Substitutions in a minibinder against bacterial GDP-mannose pyrophosphatase

Target, GDP-mannose pyrophosphatase: MSVSINRRVPIHEGRVFRLFRENATLENGAAVDLDVIRHPGAAAMVPLINPDTVVMIHQYRHAVGGFLWEIPAGTLDPGETPLQCARRELTEETGFSAAAWRKMGEIIPLPGYSDERIHIFLATDLAPAQQDLDPDEILRVHWIPLDEALGMIRDGRIRDGKTICSLLMTERWFKSGGA

Starting binder: SKSLAEAFFEMAKKYVGLSDEELKELKEIYAENKKKGNKDLNKYAYQLVKGEITFEEFKKLNQ

Predicted complex (target, then binder):
């Protein structure tokens, strides 16, 4: 059984995503109008200076009205693989490059109205490089002990979903022996 | 935990190009300023590793 798309009407083309109104016939035969965000995808990474220290950013997020503690992340450029994006965004946002990369997983942060997928990596063997923030990016880079960052999840200072998922994935990786 | 100071010293040793004397001096300055509770210490350490400030500037900022 399948879903069919009867119409797709462009509503808004943003800087990052596109908003559509889609009329679909669902598996139960219902015809519904759905507002759907189409997103090019994103990559995020947990950058470790050593097994005990994570590089994080404290970034202004206008949509939530303040600063959030986050791992670095960014939207895929046309033709970019997730790994290429993760490498580029790490350097641009933090001014560190990494020599070693591991895919940790993928999350779908907002499936109720967006097809955004966030590809999550672990990045190690960091080296200084050139930070290159966009004019509308307001963030500061911090080195945070991993156990402190995990505590910040528990006490609510870290609320960003991709960051929580990625830090917990990293903790689980080390508890399983880091293989 | 111990990881912030160790992370900084590992990166400084590898990338800042300090002599053994300068690295010893860096560790002493870091320890003294941590004891004083200098809130900007890790910001300056980050800037030093990134090449945004020199070791002489780092010392001046942490007087």
């Amino acid at each position: 059984m399948s879903v069919s798309i009867n119409r797709r009407v462009p509503i808004h083309e943003g800087r990052v995503f596109r908003l559509f109104r889609e009329n679909a016939t669902l598996e139960n035969g219902a015809a519904v109008d759905l507002d759907v965000i189409r997103h090019p995808g994103a990559a995020a990474m947990v950058p470790l200076i050593n097994p005990d220290t994570v590089v994080m950013i404290h970034q202004y997020r206008h949509a939530v009205g303040g600063f959030l503690w986050e791992i670095p992340a960014g939207t895929l450029d046309p033709g970019e693989t997730p790994l290429q994006c993760a490498r580029r965004e790490l350097t641009e946002e933090t001014g560190f490059s990494a020599a070693a990369w591991r895919k940790m997983g993928e999350i779908i942060p907002l499936p109720g109205y967006s097809d955004e997928r966030i590809h999550i990596f672990l990045a190690t063997d960091l080296a200084p490089a050139q930070q290159d923030l966009d004019p509308d990016e307001i963030l500061r880079v911090h080195w945070i002990p991993l156990d402190e960052a995990l505590g910040m999840i528990r006490d609510g200072r870290i609320r960003d979903g991709k960051t929580i998922c990625s830090l917990l994935m990293t903790e689980r990786w080390f508890k399983s022996g880091g293989a | 935990s111990k990881s912030l100071a160790e992370a900084f010293f590992e990166m400084a040793k590898k990338y800042v190009g300090l002599s053994d004397e300068e690295l010893k001096e860096l560790k002493e300055i870091y320890a003294e300023n941590k004891k004083k509770g200098n809130k900007d210490l890790n910001k300056y350490a980050y800037q030093l590793v990134k090449g945004e400030i020199t070791f002489e500037e780092f010392k001046k900022l942490n007087q």

All structures and binding outcomes described here were computed rather than measured.

Trial 1 made F58->W in binder helix 4, where the phenylalanine had no lasting contact with the target. When the substitution was modeled, the complex was stabilized, and the variant became the reference, the design to be built on and compared against. W58 made no lasting contact either, so the contacts did not explain the gain.

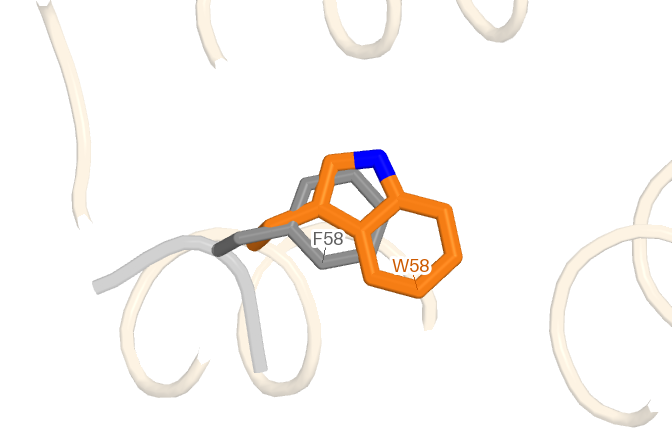
F58->W, with the old side chain gray and the new one orange; target residues, blue in close-ups, are too distant to appear here. In every panel, a dashed line is a polar contact in that particular model; the text follows the consensus of the predictions, so the two can differ.

Trial 2 combined A7->Y + Y15->D in helix 1. A7 had rested against target I49, T53 and W143, while Y15 lay on target A127 and P128 and hydrogen-bonded to the L126 backbone. With both in place, the binder was predicted to fall far short of the reference. No reliable binding mode emerged. Crowding at position 7 or loss of the ring at 15 could each have been responsible.

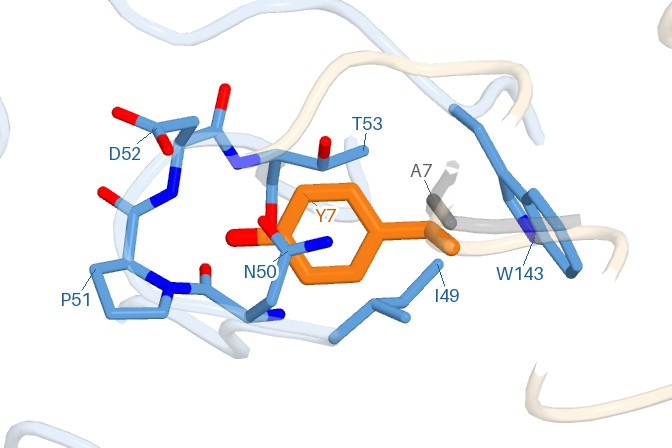
A7->Y, overlaid on the earlier pose, with target I49, N50, T53 and W143.

Trial 3 introduced L4->F in helix 1, replacing a leucine that touched target W143, I144 and P145. The prediction was that, if tested, it would come out behind the reference. Its placement on the target was uncertain. A rigid aromatic ring may have fitted this stretch of strand less well than the smaller leucine.

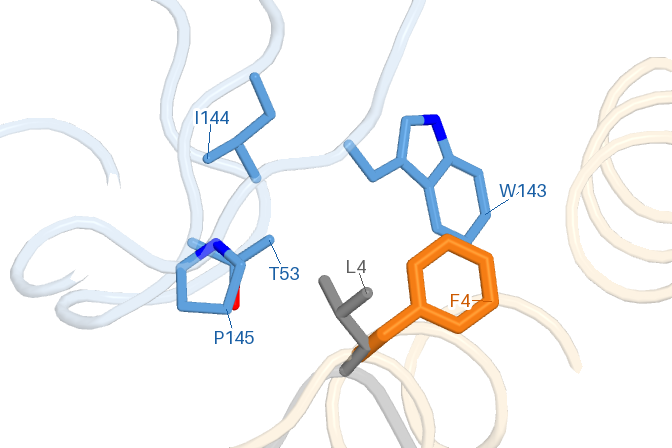
L4->F beside target T53, W143, I144 and P145.

Trial 4 made Y15->V alone, at the tyrosine that contacted target L126, A127 and P128. The swap gave a much weaker predicted binder, with no dependable pose. Valine was probably too short to cover the proline, and it had no hydroxyl to offer the target backbone.

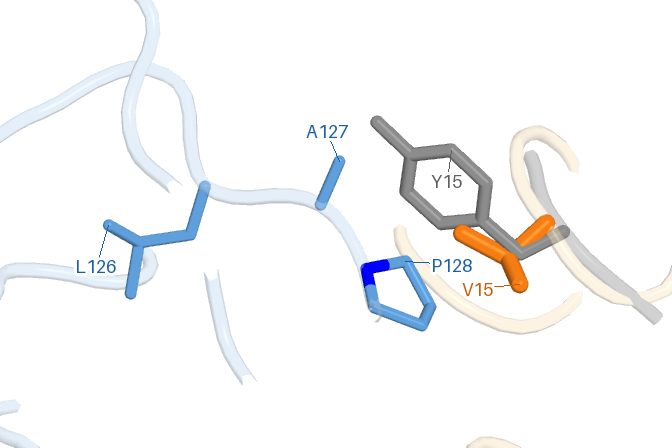
Y15->V beside target L126, A127 and P128.

Trial 5 paired Y15->L + N42->A, changing the same tyrosine and a helix 3 asparagine that only grazed target W143. When the pair was modeled, the complex was greatly destabilized, and no contacts could be assigned with confidence. The two effects were not separated, but the result was consistent with an aliphatic side chain being a poor substitute for the ring and hydroxyl of Y15.

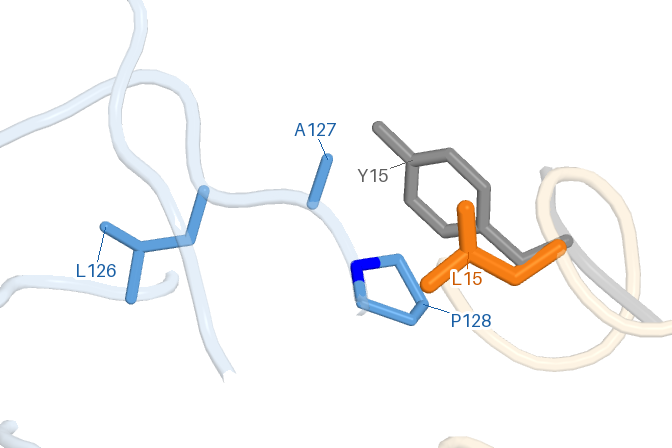
Y15->L, overlaid on the earlier pose, with target L126, A127 and P128.

Trial 6 placed A7->L where the alanine methyl group met target I49, T53 and W143. With leucine there, the binder was predicted to underperform the reference by a wide margin. It found no well-defined position on the target. Although leucine suited the largely nonpolar surroundings, its bulk probably kept helix 1 from approaching closely.

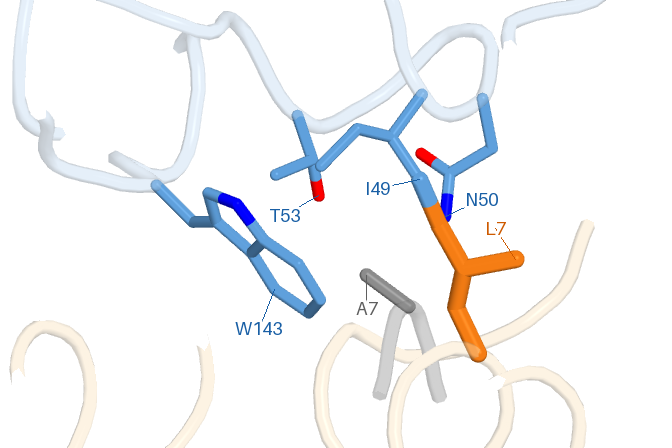
A7->L among target I49, N50, T53 and W143.

Trial 7 made Y15->K, removing the ring that lay against target A127 and P128 and the hydrogen bond to L126. If tested, this variant would be expected to finish far behind the reference. Its binding mode was unresolved. A flexible, charged lysine presumably could not reproduce the flat face that tyrosine presents to a proline.

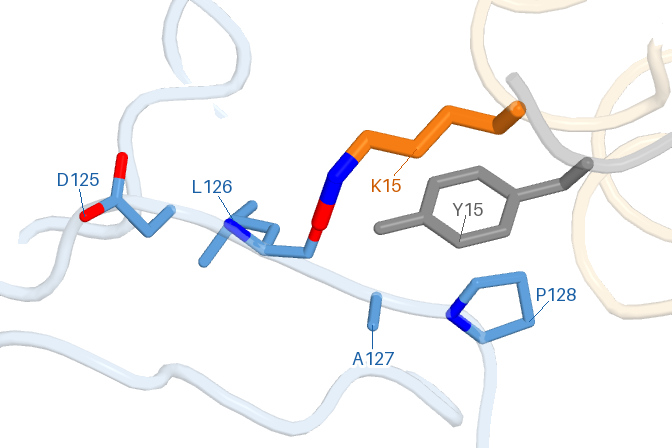
Y15->K near target D125, L126, A127 and P128.

Trial 8 introduced Y46->N in helix 3, where the tyrosine contacted target F96 and V141 and hydrogen-bonded to the T94 backbone. The exchange produced a stronger predicted binder, which became the reference. N46 formed a hydrogen bond to target W143. Binder K50 gained one to the target T94 backbone while losing those to G95 and A129, and binder V49 lost contact with target F96. The smaller amide may have supplied a useful polar contact while letting the helix settle differently.

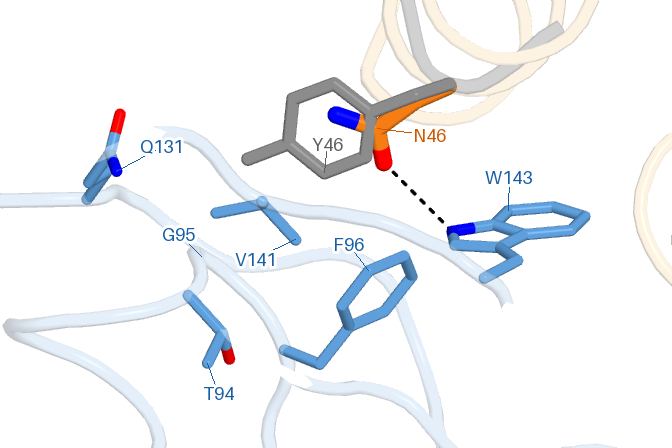
Y46->N with target T94, F96, V141 and W143.

Trial 9 made N42->E in helix 3, at a residue in marginal contact with target W143. When it was modeled, the complex was essentially unaffected, and the reference was kept. E42 had no persistent partner on the target, suggesting that this peripheral site could accept a negative charge without benefiting from it.

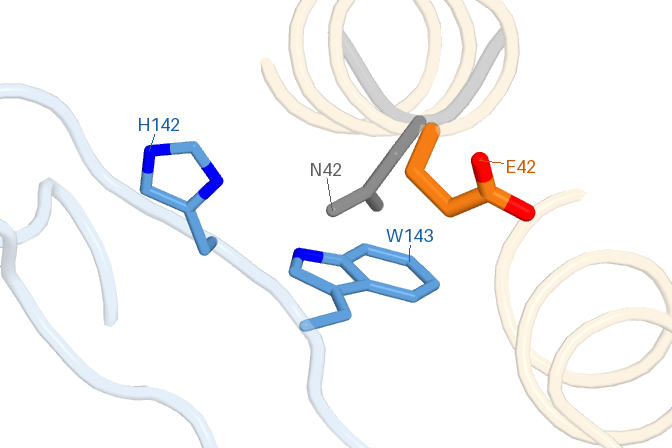
N42->E near target H142 and W143.

Trial 10 combined N42->G + K50->D in helix 3. N42 had brushed target W143, while K50 lay against target G95 and F96 and hydrogen-bonded to the T94 backbone. With these in place, predicted binding was far weaker than that of the reference, and no trustworthy pose was obtained. Aspartate could not match lysine's reach or donate a hydrogen bond to a backbone carbonyl, and glycine may have loosened the helix. Either could have contributed.

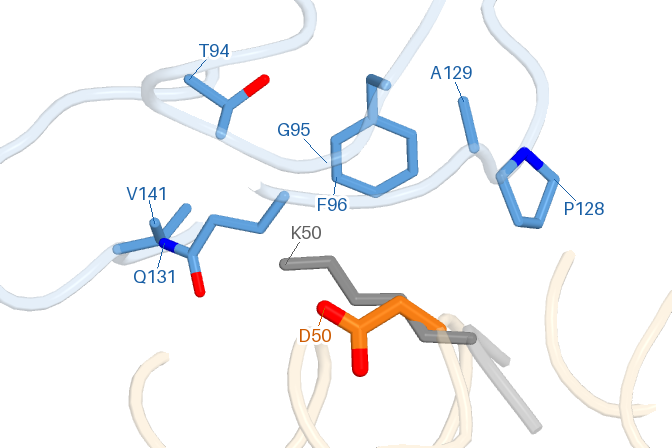
K50->D with target T94, G95, F96 and P128.

Trial 11 made M11->K in helix 1, where methionine nestled against target I49, F96 and W143. The calculation indicated that a test would put it far behind the reference. The variant could not be placed reliably, probably because burying a charge among those hydrophobic side chains was too costly.

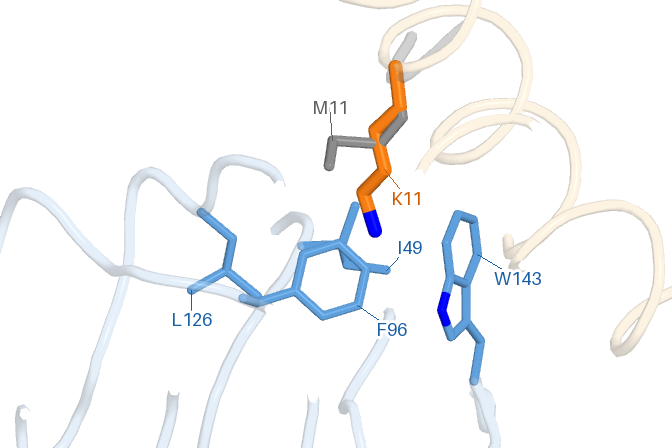
M11->K, overlaid on the earlier pose, with target I49, F96, L126 and W143.

Trial 12 made M11->W at the same contact with target I49, F96 and W143. Swapping in tryptophan left a much weaker predicted binder, again without a settled pose. Together with the lysine result, this suggested that the site needed a side chain both nonpolar and slender, and could not accommodate a broad indole.

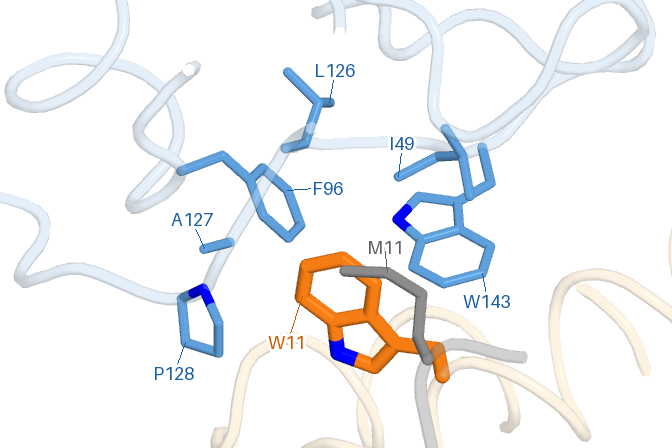
M11->W among target I49, F96, P128 and W143.

Trial 13 made N46->Q, adding one methylene to the helix 3 amide that hydrogen-bonded to target W143. When it was modeled, the complex was stabilized, and this design became the reference. Q46 hydrogen-bonded to the target V141 backbone and lay against V141 and W143, although binder A7 and V49 lost their contacts with that tryptophan. The extra reach may have allowed a backbone hydrogen bond and packing at once.

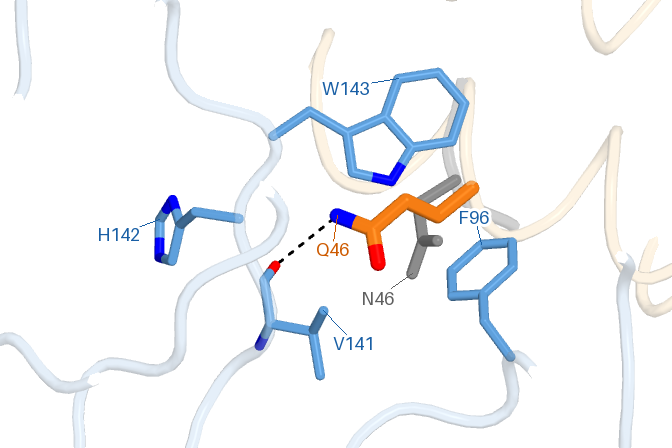
N46->Q with target F96, V141, H142 and W143.

Trial 14 combined E10->L + K50->F. E10, in helix 1, had only skimmed target I49 and N50, while binder K50 touched target G95 and F96 and hydrogen-bonded to the T94 backbone. With both in place, the binder was predicted to outbind the reference, and it took over that role. L10 rested on target I49, and F50 gave up the hydrogen bond but covered target G95, F96 and P128. Binder A7 and V49 regained contact with target W143, whereas binder F8 and N42 lost theirs, including a hydrogen bond from N42 to its backbone. Broader nonpolar coverage was a plausible cause, though neither substitution could be credited alone.

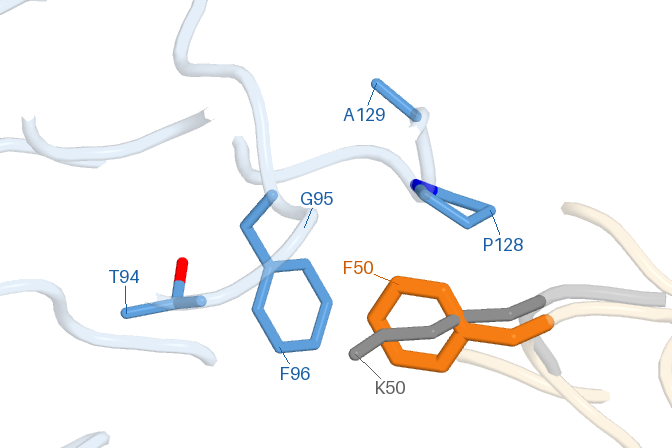
K50->F with target T94, G95, F96, P128 and A129.

Trial 15 made A7->V at the helix 1 alanine facing target I49, T53 and W143. If tested, it would be expected to trail far behind the reference, which was retained. No convincing pose emerged. As with leucine, added bulk probably exceeded the available space, and valine's lower helix propensity may have added to the cost.

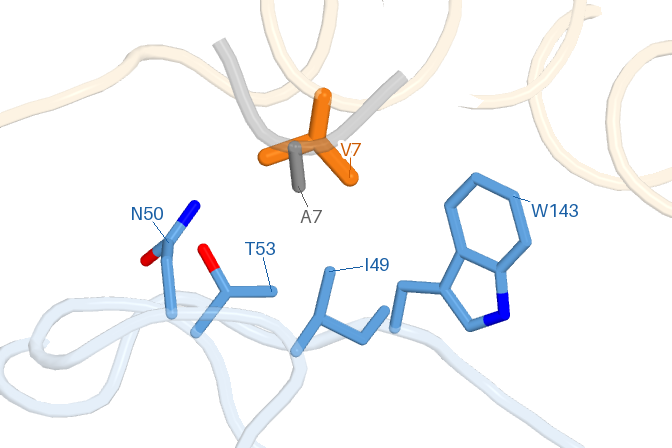
A7->V among target I49, N50, T53 and W143.

The best design overall came from trial 14 and was predicted to bind far better than the start. It carried E10->L + Y46->Q + K50->F + F58->W.

Final binder: SKSLAEAFFLMAKKYVGLSDEELKELKEIYAENKKKGNKDLNKYAQQLVFGEITFEEWKKLNQ

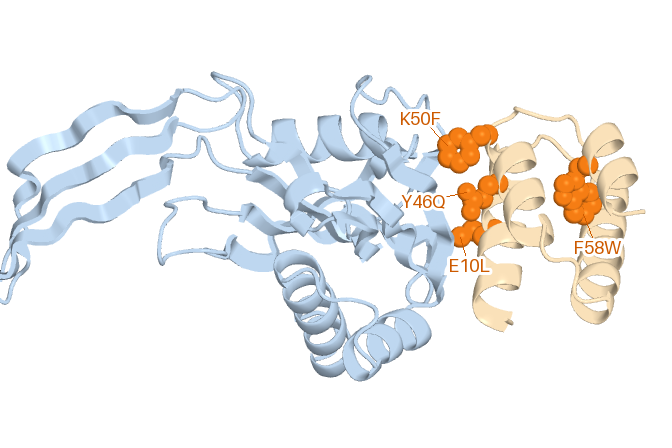
The final complex, with the target pale blue, the binder pale orange and the side chains that differ from the start shown as orange spheres.

Overall, the predictions favored a binder whose helices 1 and 3 covered the nonpolar strand surface formed by target I49, F96, P128, W143 and P145. On helix 1, they preferred leucine to phenylalanine at position 4, a small alanine at 7, a flexible, nonpolar methionine at 11, and tyrosine at 15 to combine ring packing with a hydrogen bond to the target L126 backbone. Binder S3 hydrogen-bonded to target D52 and T53, and binder E6 sat near the like charge of target D52, but neither was varied.

On helix 3, the predictions favored an amide at position 46, with glutamine ahead of asparagine and asparagine ahead of tyrosine. In the final model Q46 kept only its packing against target W143, which binder V49 also touched. Leucine at 10 and phenylalanine at 50 were favored as a pair, and tryptophan at 58 helped without any evident contact. The changes to avoid, by these predictions, were added bulk at 7, a charge or a large ring at 11, loss of the tyrosine at 15, and aspartate at 50 together with glycine at 42.